Antibody substitutions at the helical surface of a globin

The binder covered a mostly helical surface, with adjoining loop residues, on a putative globin from Halieaceae. This patch mixed acidic and basic side chains with small polar groups and exposed hydrophobic ones. The binder was an antibody Fv, made of a heavy and a light variable domain.

Target sequence: MQQSFDEIFSASYERVLGAGAYNEPLIAGFYDRFLASSTEIADRFRNTDMSRQMTMLHDSLQTLVDFNRQRRLSPQMSRLATVHARKGHDIRPELYGLWLDALLATVAETDPDWSDDVELAWRLTLAPGIAYLQYGYEAN

Starting design: VH: QVQLVQSGAEVKKPGASVKVSCKAFGYIFTDYAMHWVRQAPGQGLEWVGWINPADGITNYAQKFQGRVTMTRDTSISTAYMELSRLRSDDTAVYYCARYYFYTLTFKIWGQGTMVTVSS VL: DIQMTQSPSSVSASVGDRVTIACRASESIDNYLNWYQQRPGKAPQLLIYAASTLQSGVPSRFSGSGSGTDFTLTINSLQPEDFATYYCQQSDDLSATFGGGTKLEIK

In silico complex, binder last:
């Protein structure tokens, strides 16, 4: 019996984030990598409340996952797009690549069952939401 | 195991330059910022500056502007600090330290490099 | 640059004593303040970050308090291994300014 990429993603998500939802080592590793990925990102985010940033990462991931599964716009996704657009926090489309790479490097370090299939599953699951945010940069 | 290994002790004359290296082991070099901190004999810790290995952008303490240059070679996971126009009061141990953005801390330090400037 | 002033510059104390070290910032840094311990010939080691959060593995006899411009490190019931130099360091921006240090010596 062959697992779908949605099943592969869900198993990996449960392994790294599912048991109590809060995994401080994973969040710390992601934040360290993301802020170091460019000096511009470091300048934008280093003075932000760390506990709030951890909650926002978790909520953003859930929103992106739900968008992929439902393939329709939710109030949560609309708010995320507005907050990240040019008139919001001005998150330019090219920064999402750095965000995703930092996230996946951290998942790879954390997930004991990490594989090429797991990486692809994560990328496929997050791609629709990231594409929506990138398209919404100018429009929102 | 994560560690930072620095180049060996240097003895220099006033007016010369010194270049100290810091090689990273056990982690992806471009994943963390690198800071340099010095300590003169019997004195406190003094921040020199930092480099972001991912993009090569630097920031230096005002005291060192114009005399310090920080670079890196990502192919060998190594950061460098060069201090020019040395004076006797530049005699110090120079440390590299890995910066953690999540906690805003230095947890991993190199062993230090003694630079002696003798007049 | 944010200036950090530490006091006292040295203190003599006995095993079992309680010691308090002060650090003042030249402008408000909220709770963005770290404390480091340095033993002779060694690199500094992190004790406390965000003014009051103990780094993993640090004994509970160490504590930090304060916010804004005035901060303290307290060591309850000194142990022989606590005789070292202590530094505060602001983390409000990437220019990691240190205090002048406080040398804790055995009486």

Numbering is sequential along each chain and follows no antibody scheme. All structures and outcomes came from a prediction model, not from an assay. Each variant was built on and compared with the current lead, the best design up to that point.

The first variant combined heavy D31E and Y102F. Heavy D31 had formed a salt bridge with target R33. Heavy Y102 had lain against target E24, A28, Y31, M50 and M54, with a hydrogen bond to E24. The predicted effect was negative. Heavy E31 kept the salt bridge, and heavy F102 kept a backbone hydrogen bond to target D32, but its ring lost target E24 and M54 and met I27 and Q53. The missing hydroxyl was the likelier cause, though neither substitution was tested alone.

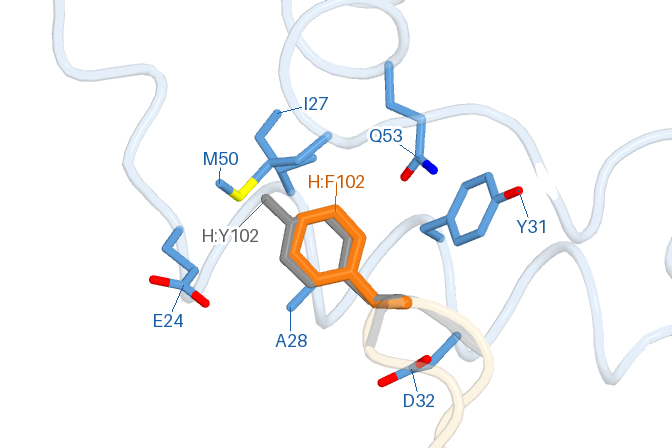
Heavy Y102F near target E24, A28, Y31 and M50, with the old side chain gray, the new one orange and target residues blue. Only one of the repeated predictions is pictured each time, with dashes for its possible hydrogen bonds; some don't hold up in repeat predictions, and the text doesn't count them.

Heavy D55A removed a CDR-H2 carboxylate that had hydrogen bonded to both the backbone and the side chain of target T39. This variant scored far below the starting design and could not be placed reliably on the target. A methyl group accepts no hydrogen bonds, so that pair of bonds had probably been an anchor.

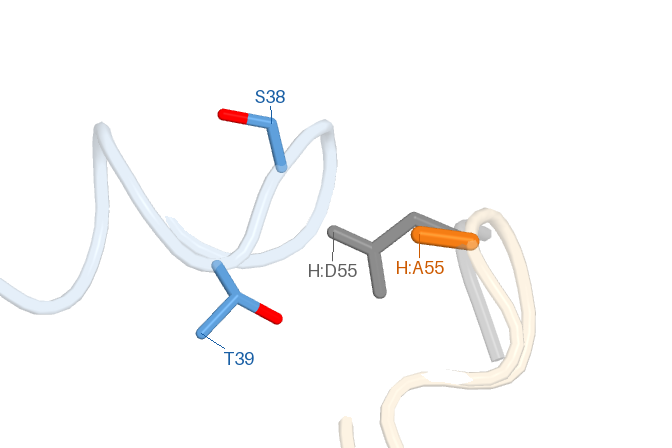
Heavy D55A, overlaid on the earlier pose, with target S38 and T39.

Heavy D31W put an indole where the aspartate had paired with target R33. It was computed to be strongly unfavorable, with no dependable binding geometry. Lost charge, added bulk or both could have been responsible.

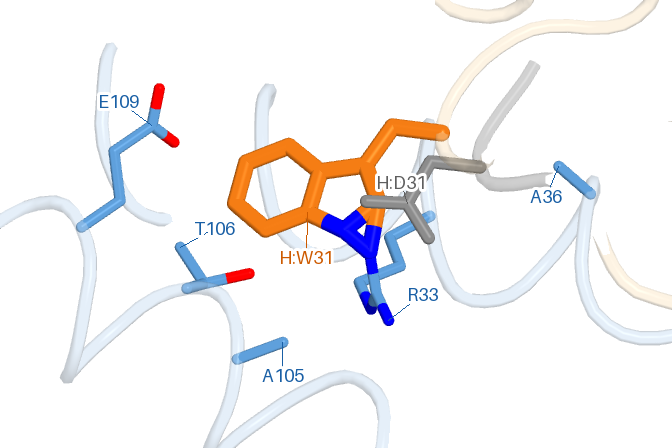
Heavy D31W with target R33, A36, A105 and E109.

Next, heavy D31E came with heavy Y100M and light Y32S. The old residues had, respectively, paired with target R33, rested on D32 and grazed N47. The predicted effect was strongly negative, and the new contacts were uncertain. Since heavy E31 had kept its salt bridge before, suspicion fell more on the two lost tyrosines.

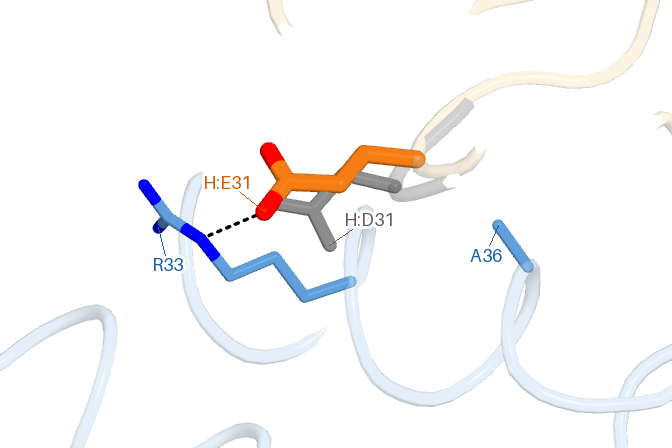
Heavy D31E beside target R33 and A36.

Heavy W50L, D55N and F101Y changed two loops at once. Heavy W50 and D55 had both contacted target T39, while heavy F101 had covered target L35, A36 and A42 and made a backbone hydrogen bond to target D32. The variant ranked far worse, without a trustworthy pose. A weakened hold on target T39 would agree with heavy D55A, but the three effects could not be separated.

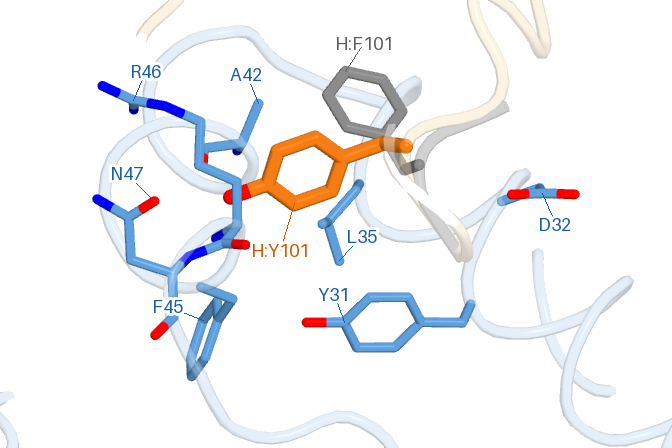
Heavy F101Y, overlaid on the earlier pose, with target Y31, D32, L35 and A42.

Heavy F101Y, over the same hydrophobic patch, was then paired with light L94E, which replaced a leucine lying against target R46. The pair ranked better and became the current lead. Heavy Y101 kept the phenylalanine's contacts and added target Y31, a possible source of the gain. Light E94 sat near target D43, a like charge, which did not explain an improvement. Neither substitution could take sole credit, but the tyrosine now looked an unlikely cause of the preceding loss.

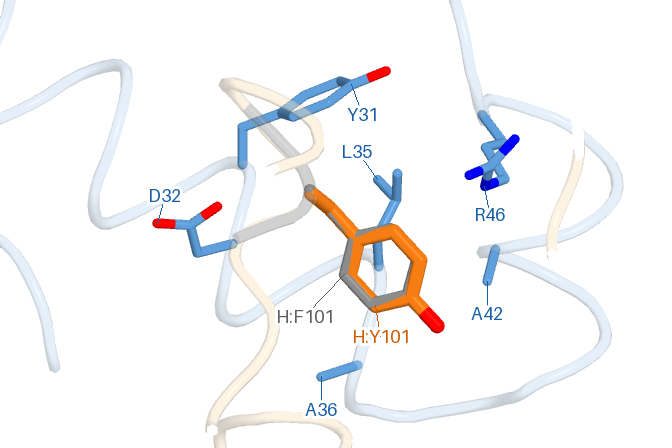
Heavy F101Y with target Y31, D32, L35, A36 and A42.

On this new background, heavy Y102V shortened the side chain that had reached target E24, A28, Y31 and M50, and light S91G removed one that had brushed target R46. The result was computed to be highly unfavorable. No clear pose emerged, plausibly because valine could neither span the tyrosine's surface nor supply its hydroxyl.

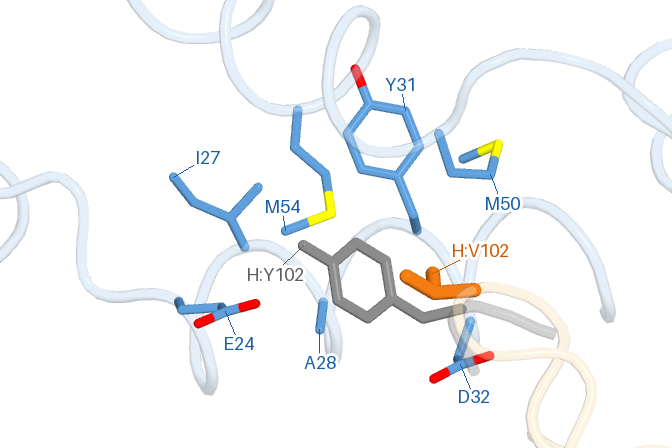
Heavy Y102V with target E24, A28, Y31 and M50.

Another variant joined heavy D55H and Y102R to light D92S. These replaced the hydrogen bond partners of target T39 and E24, along with a marginal neighbor of target R46. It scored far below the current lead, and its placement was unresolved. Arginine might in principle pair with target E24, but any such benefit apparently fell short of the cost of disturbing two bonded sites.

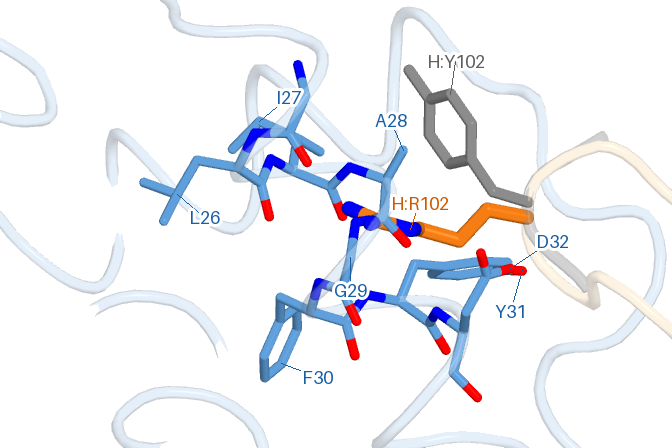
Heavy Y102R, overlaid on the earlier pose, with target I27, A28, Y31 and D32.

Heavy Y102V returned alongside light D92I, giving up the ring between target E24 and M50 and a faint contact with target R46. The predicted effect was strongly negative, with no reliable interface. Two variants with different light substitutions had now fared alike, which pointed toward their shared valine.

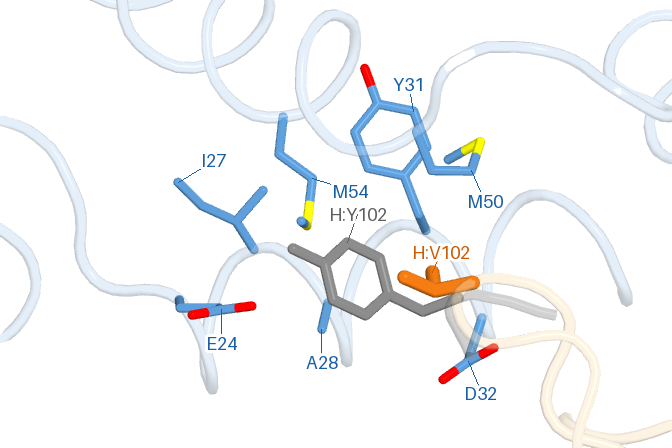
Heavy Y102V among target E24, Y31, M50 and M54.

Heavy Y101F and Y102V restored phenylalanine over target Y31, L35, A36 and A42 and again removed the partner of target E24. This variant ranked far worse and had no settled pose. Heavy F101 had supported a defined interface in the starting design, so valine remained the likely problem.

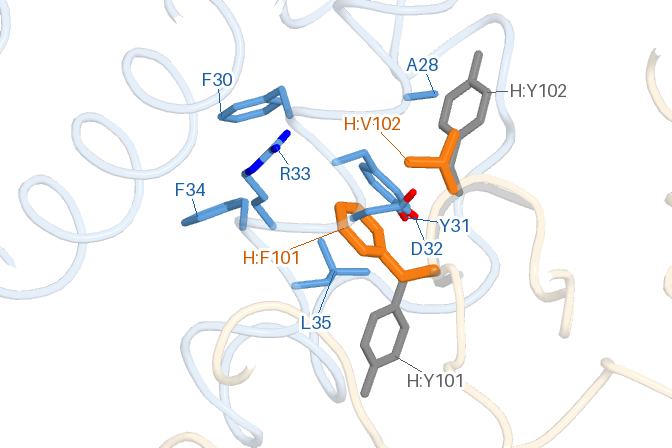
Heavy Y101F and Y102V, overlaid on the earlier pose, with target A28, Y31, D32 and L35.

Heavy N52H exchanged an amide that had hydrogen bonded to target T39 and to the backbone of target A36. On its own, it scored far below the current lead, leaving the binding mode uncertain. Histidine can also form hydrogen bonds, but its larger ring probably could not reproduce the asparagine's geometry so close to the target backbone.

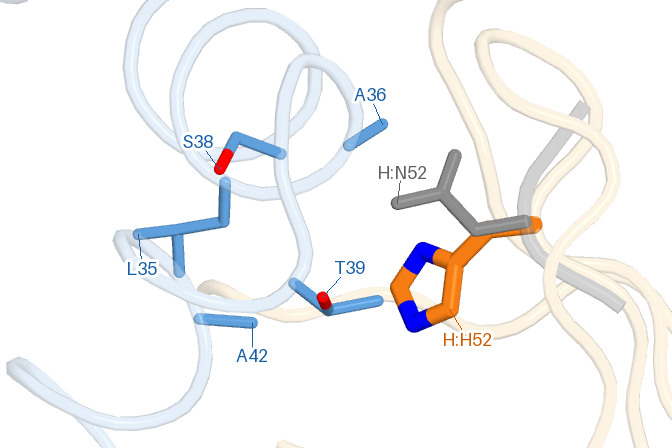
Heavy N52H with target A36, S38 and T39.

Heavy W50N, Y100R and Y101P replaced three aromatic residues. In the current lead, the first only skimmed target T39, the second leaned on target D32, and the third covered the patch around target L35 while bonding to D32 through its backbone. The combination was computed to be very unfavorable and yielded no credible pose. Proline lacks a backbone NH to donate, which may have compounded the loss of the rings.

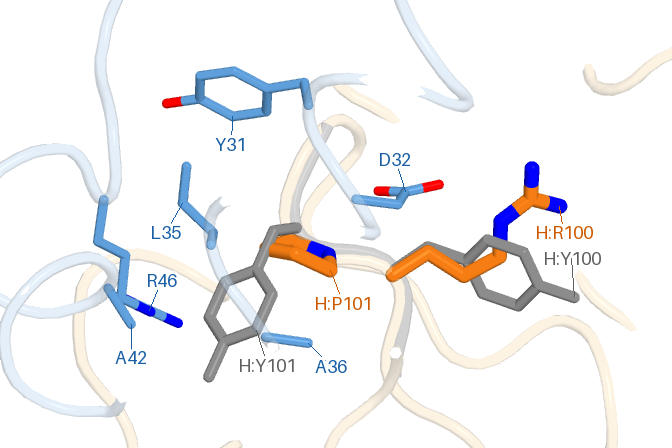
Heavy Y100R and Y101P, overlaid on the earlier pose, with target D32, L35, A36 and A42.

Heavy Y101T and Y102Q put smaller polar residues in place of the rings that had covered target A28, Y31, L35 and their neighbors. The variant ranked far worse. Its contacts could not be assigned, but the outcome suggested that polar groups alone were no substitute for broad aromatic packing.

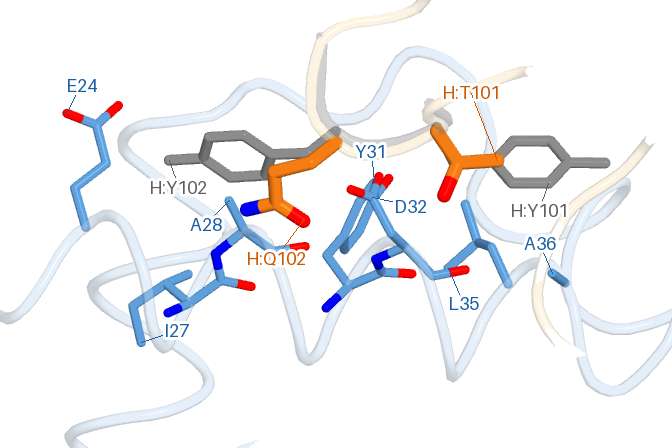
Heavy Y101T and Y102Q, overlaid on the earlier pose, with target E24, Y31, D32 and L35.

Heavy L104R changed a CDR-H3 leucine that had scarcely reached target R46. The predicted effect was positive, and this variant became the current lead. The arginine hydrogen bonded to the backbone of target R46, while heavy Y101 lost its contact with target Y31. A long hydrogen bond donor probably reached a carbonyl that leucine could not use. A basic target residue could thus offer a site to another basic residue through its backbone.

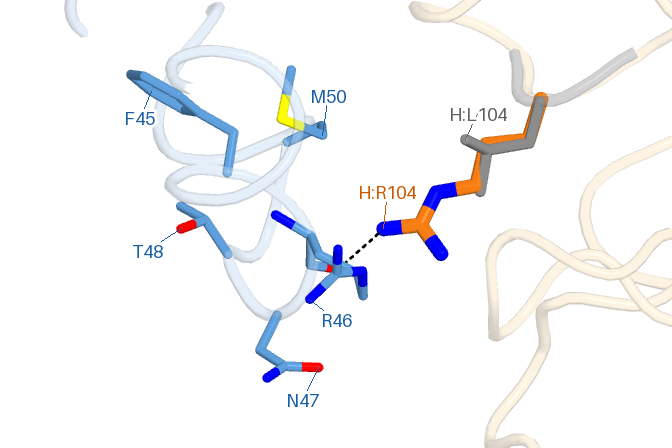
Heavy L104R with target F45, R46, N47 and T48.

Heavy F29L, D31H and M34L all lay in CDR-H1. Only heavy D31 had made a steady contact, packing and pairing with target R33. The variant scored above the current lead and replaced it. Heavy H31 lay against target R33 with a hydrogen bond in place of the salt bridge, and heavy R104 gained a hydrogen bond to target N47. Neither leucine held a steady contact, though they may have adjusted the loop, so the gain belonged to the set. A negative charge at heavy position 31 appeared dispensable here, making bulk the likelier problem with tryptophan.

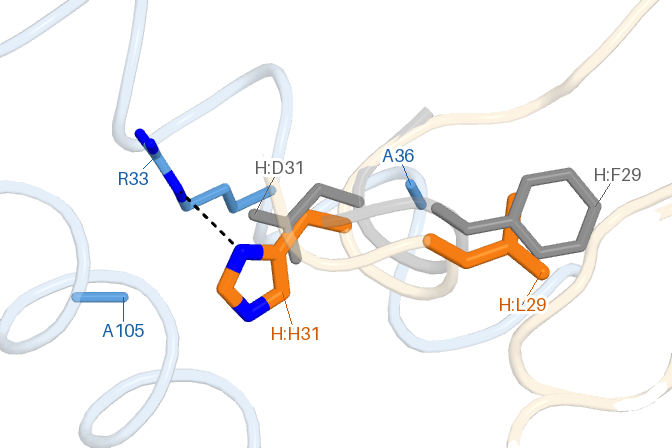
Heavy D31H and F29L with target R33, A36 and A105.

Heavy Y32R, A54D and Y100L altered two tyrosines resting on target D32 and an alanine against target S37. The predicted effect was strongly negative, and no pose could be trusted. Stripping both rings from target D32, or crowding a carboxylate against target S37, might have accounted for it.

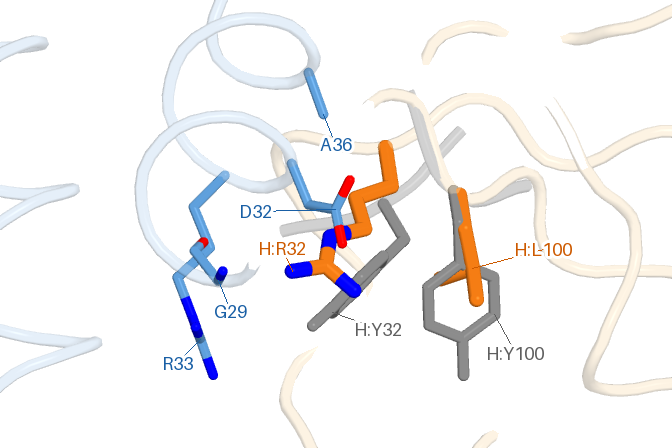
Heavy Y32R and Y100L, overlaid on the earlier pose, with target G29, D32 and R33.

Heavy Y32R was also combined with heavy R104Y, replacing one ring on target D32 and the arginine bonded to target R46 and N47. This pair scored far below the current lead. Heavy R32 formed a salt bridge with target D32 but also approached the positive target R33. Heavy Y104 lost both hydrogen bonds and only brushed target N47, T48 and M50. Repulsion, the lost bonds or both probably outweighed the new salt bridge.

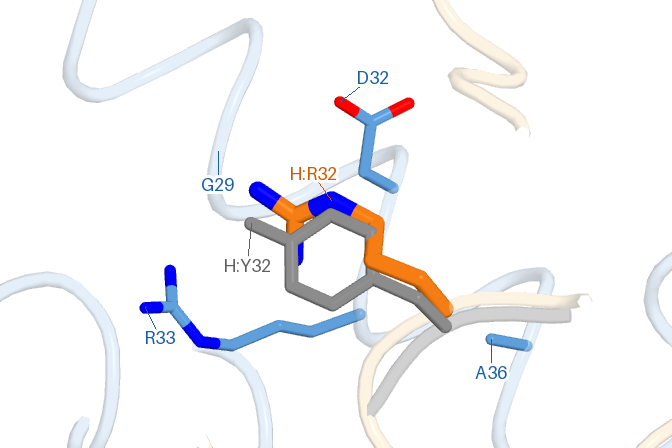
Heavy Y32R with target G29, D32, R33 and A36.

The best design overall carried heavy F29L, D31H, M34L, F101Y and L104R, together with light L94E. It ranked far better than the start, and its interface was predicted with confidence. In that model light E94 formed a salt bridge with target R46 while remaining close to target D43.

Final design: VH: QVQLVQSGAEVKKPGASVKVSCKAFGYILTHYALHWVRQAPGQGLEWVGWINPADGITNYAQKFQGRVTMTRDTSISTAYMELSRLRSDDTAVYYCARYYYYTRTFKIWGQGTMVTVSS VL: DIQMTQSPSSVSASVGDRVTIACRASESIDNYLNWYQQRPGKAPQLLIYAASTLQSGVPSRFSGSGSGTDFTLTINSLQPEDFATYYCQQSDDESATFGGGTKLEIK

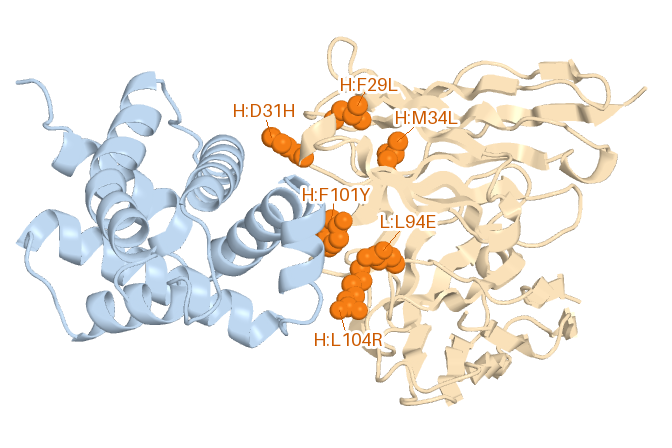
The whole final complex, with the target pale blue, the binder pale orange and side chains that differ from the start as orange spheres.

The predictions favored an aromatic core on this target's helical face: a ring at heavy 101 over target L35, A36 and A42, and tyrosine at heavy 102 reaching target E24, A28, Y31 and M50. Both bonded through their backbones to target D32, against which heavy Y32 and Y100 also packed. Around target T39, the preference was for the compact hydrogen bonding side chains of heavy N52 and D55.

At the edges, the predictions favored arginine at heavy 104 as a donor to the target loop at R46 and N47. Histidine at heavy 31 beside target R33 and glutamate at light 94 beside target R46 also suited the site, though both were tested only in combinations. The predictions argued against tryptophan at heavy 31, histidine at heavy 52 and alanine at heavy 55. On the less direct evidence of combined substitutions, they also argued against removing the core rings or placing arginine at heavy 32, next to target R33.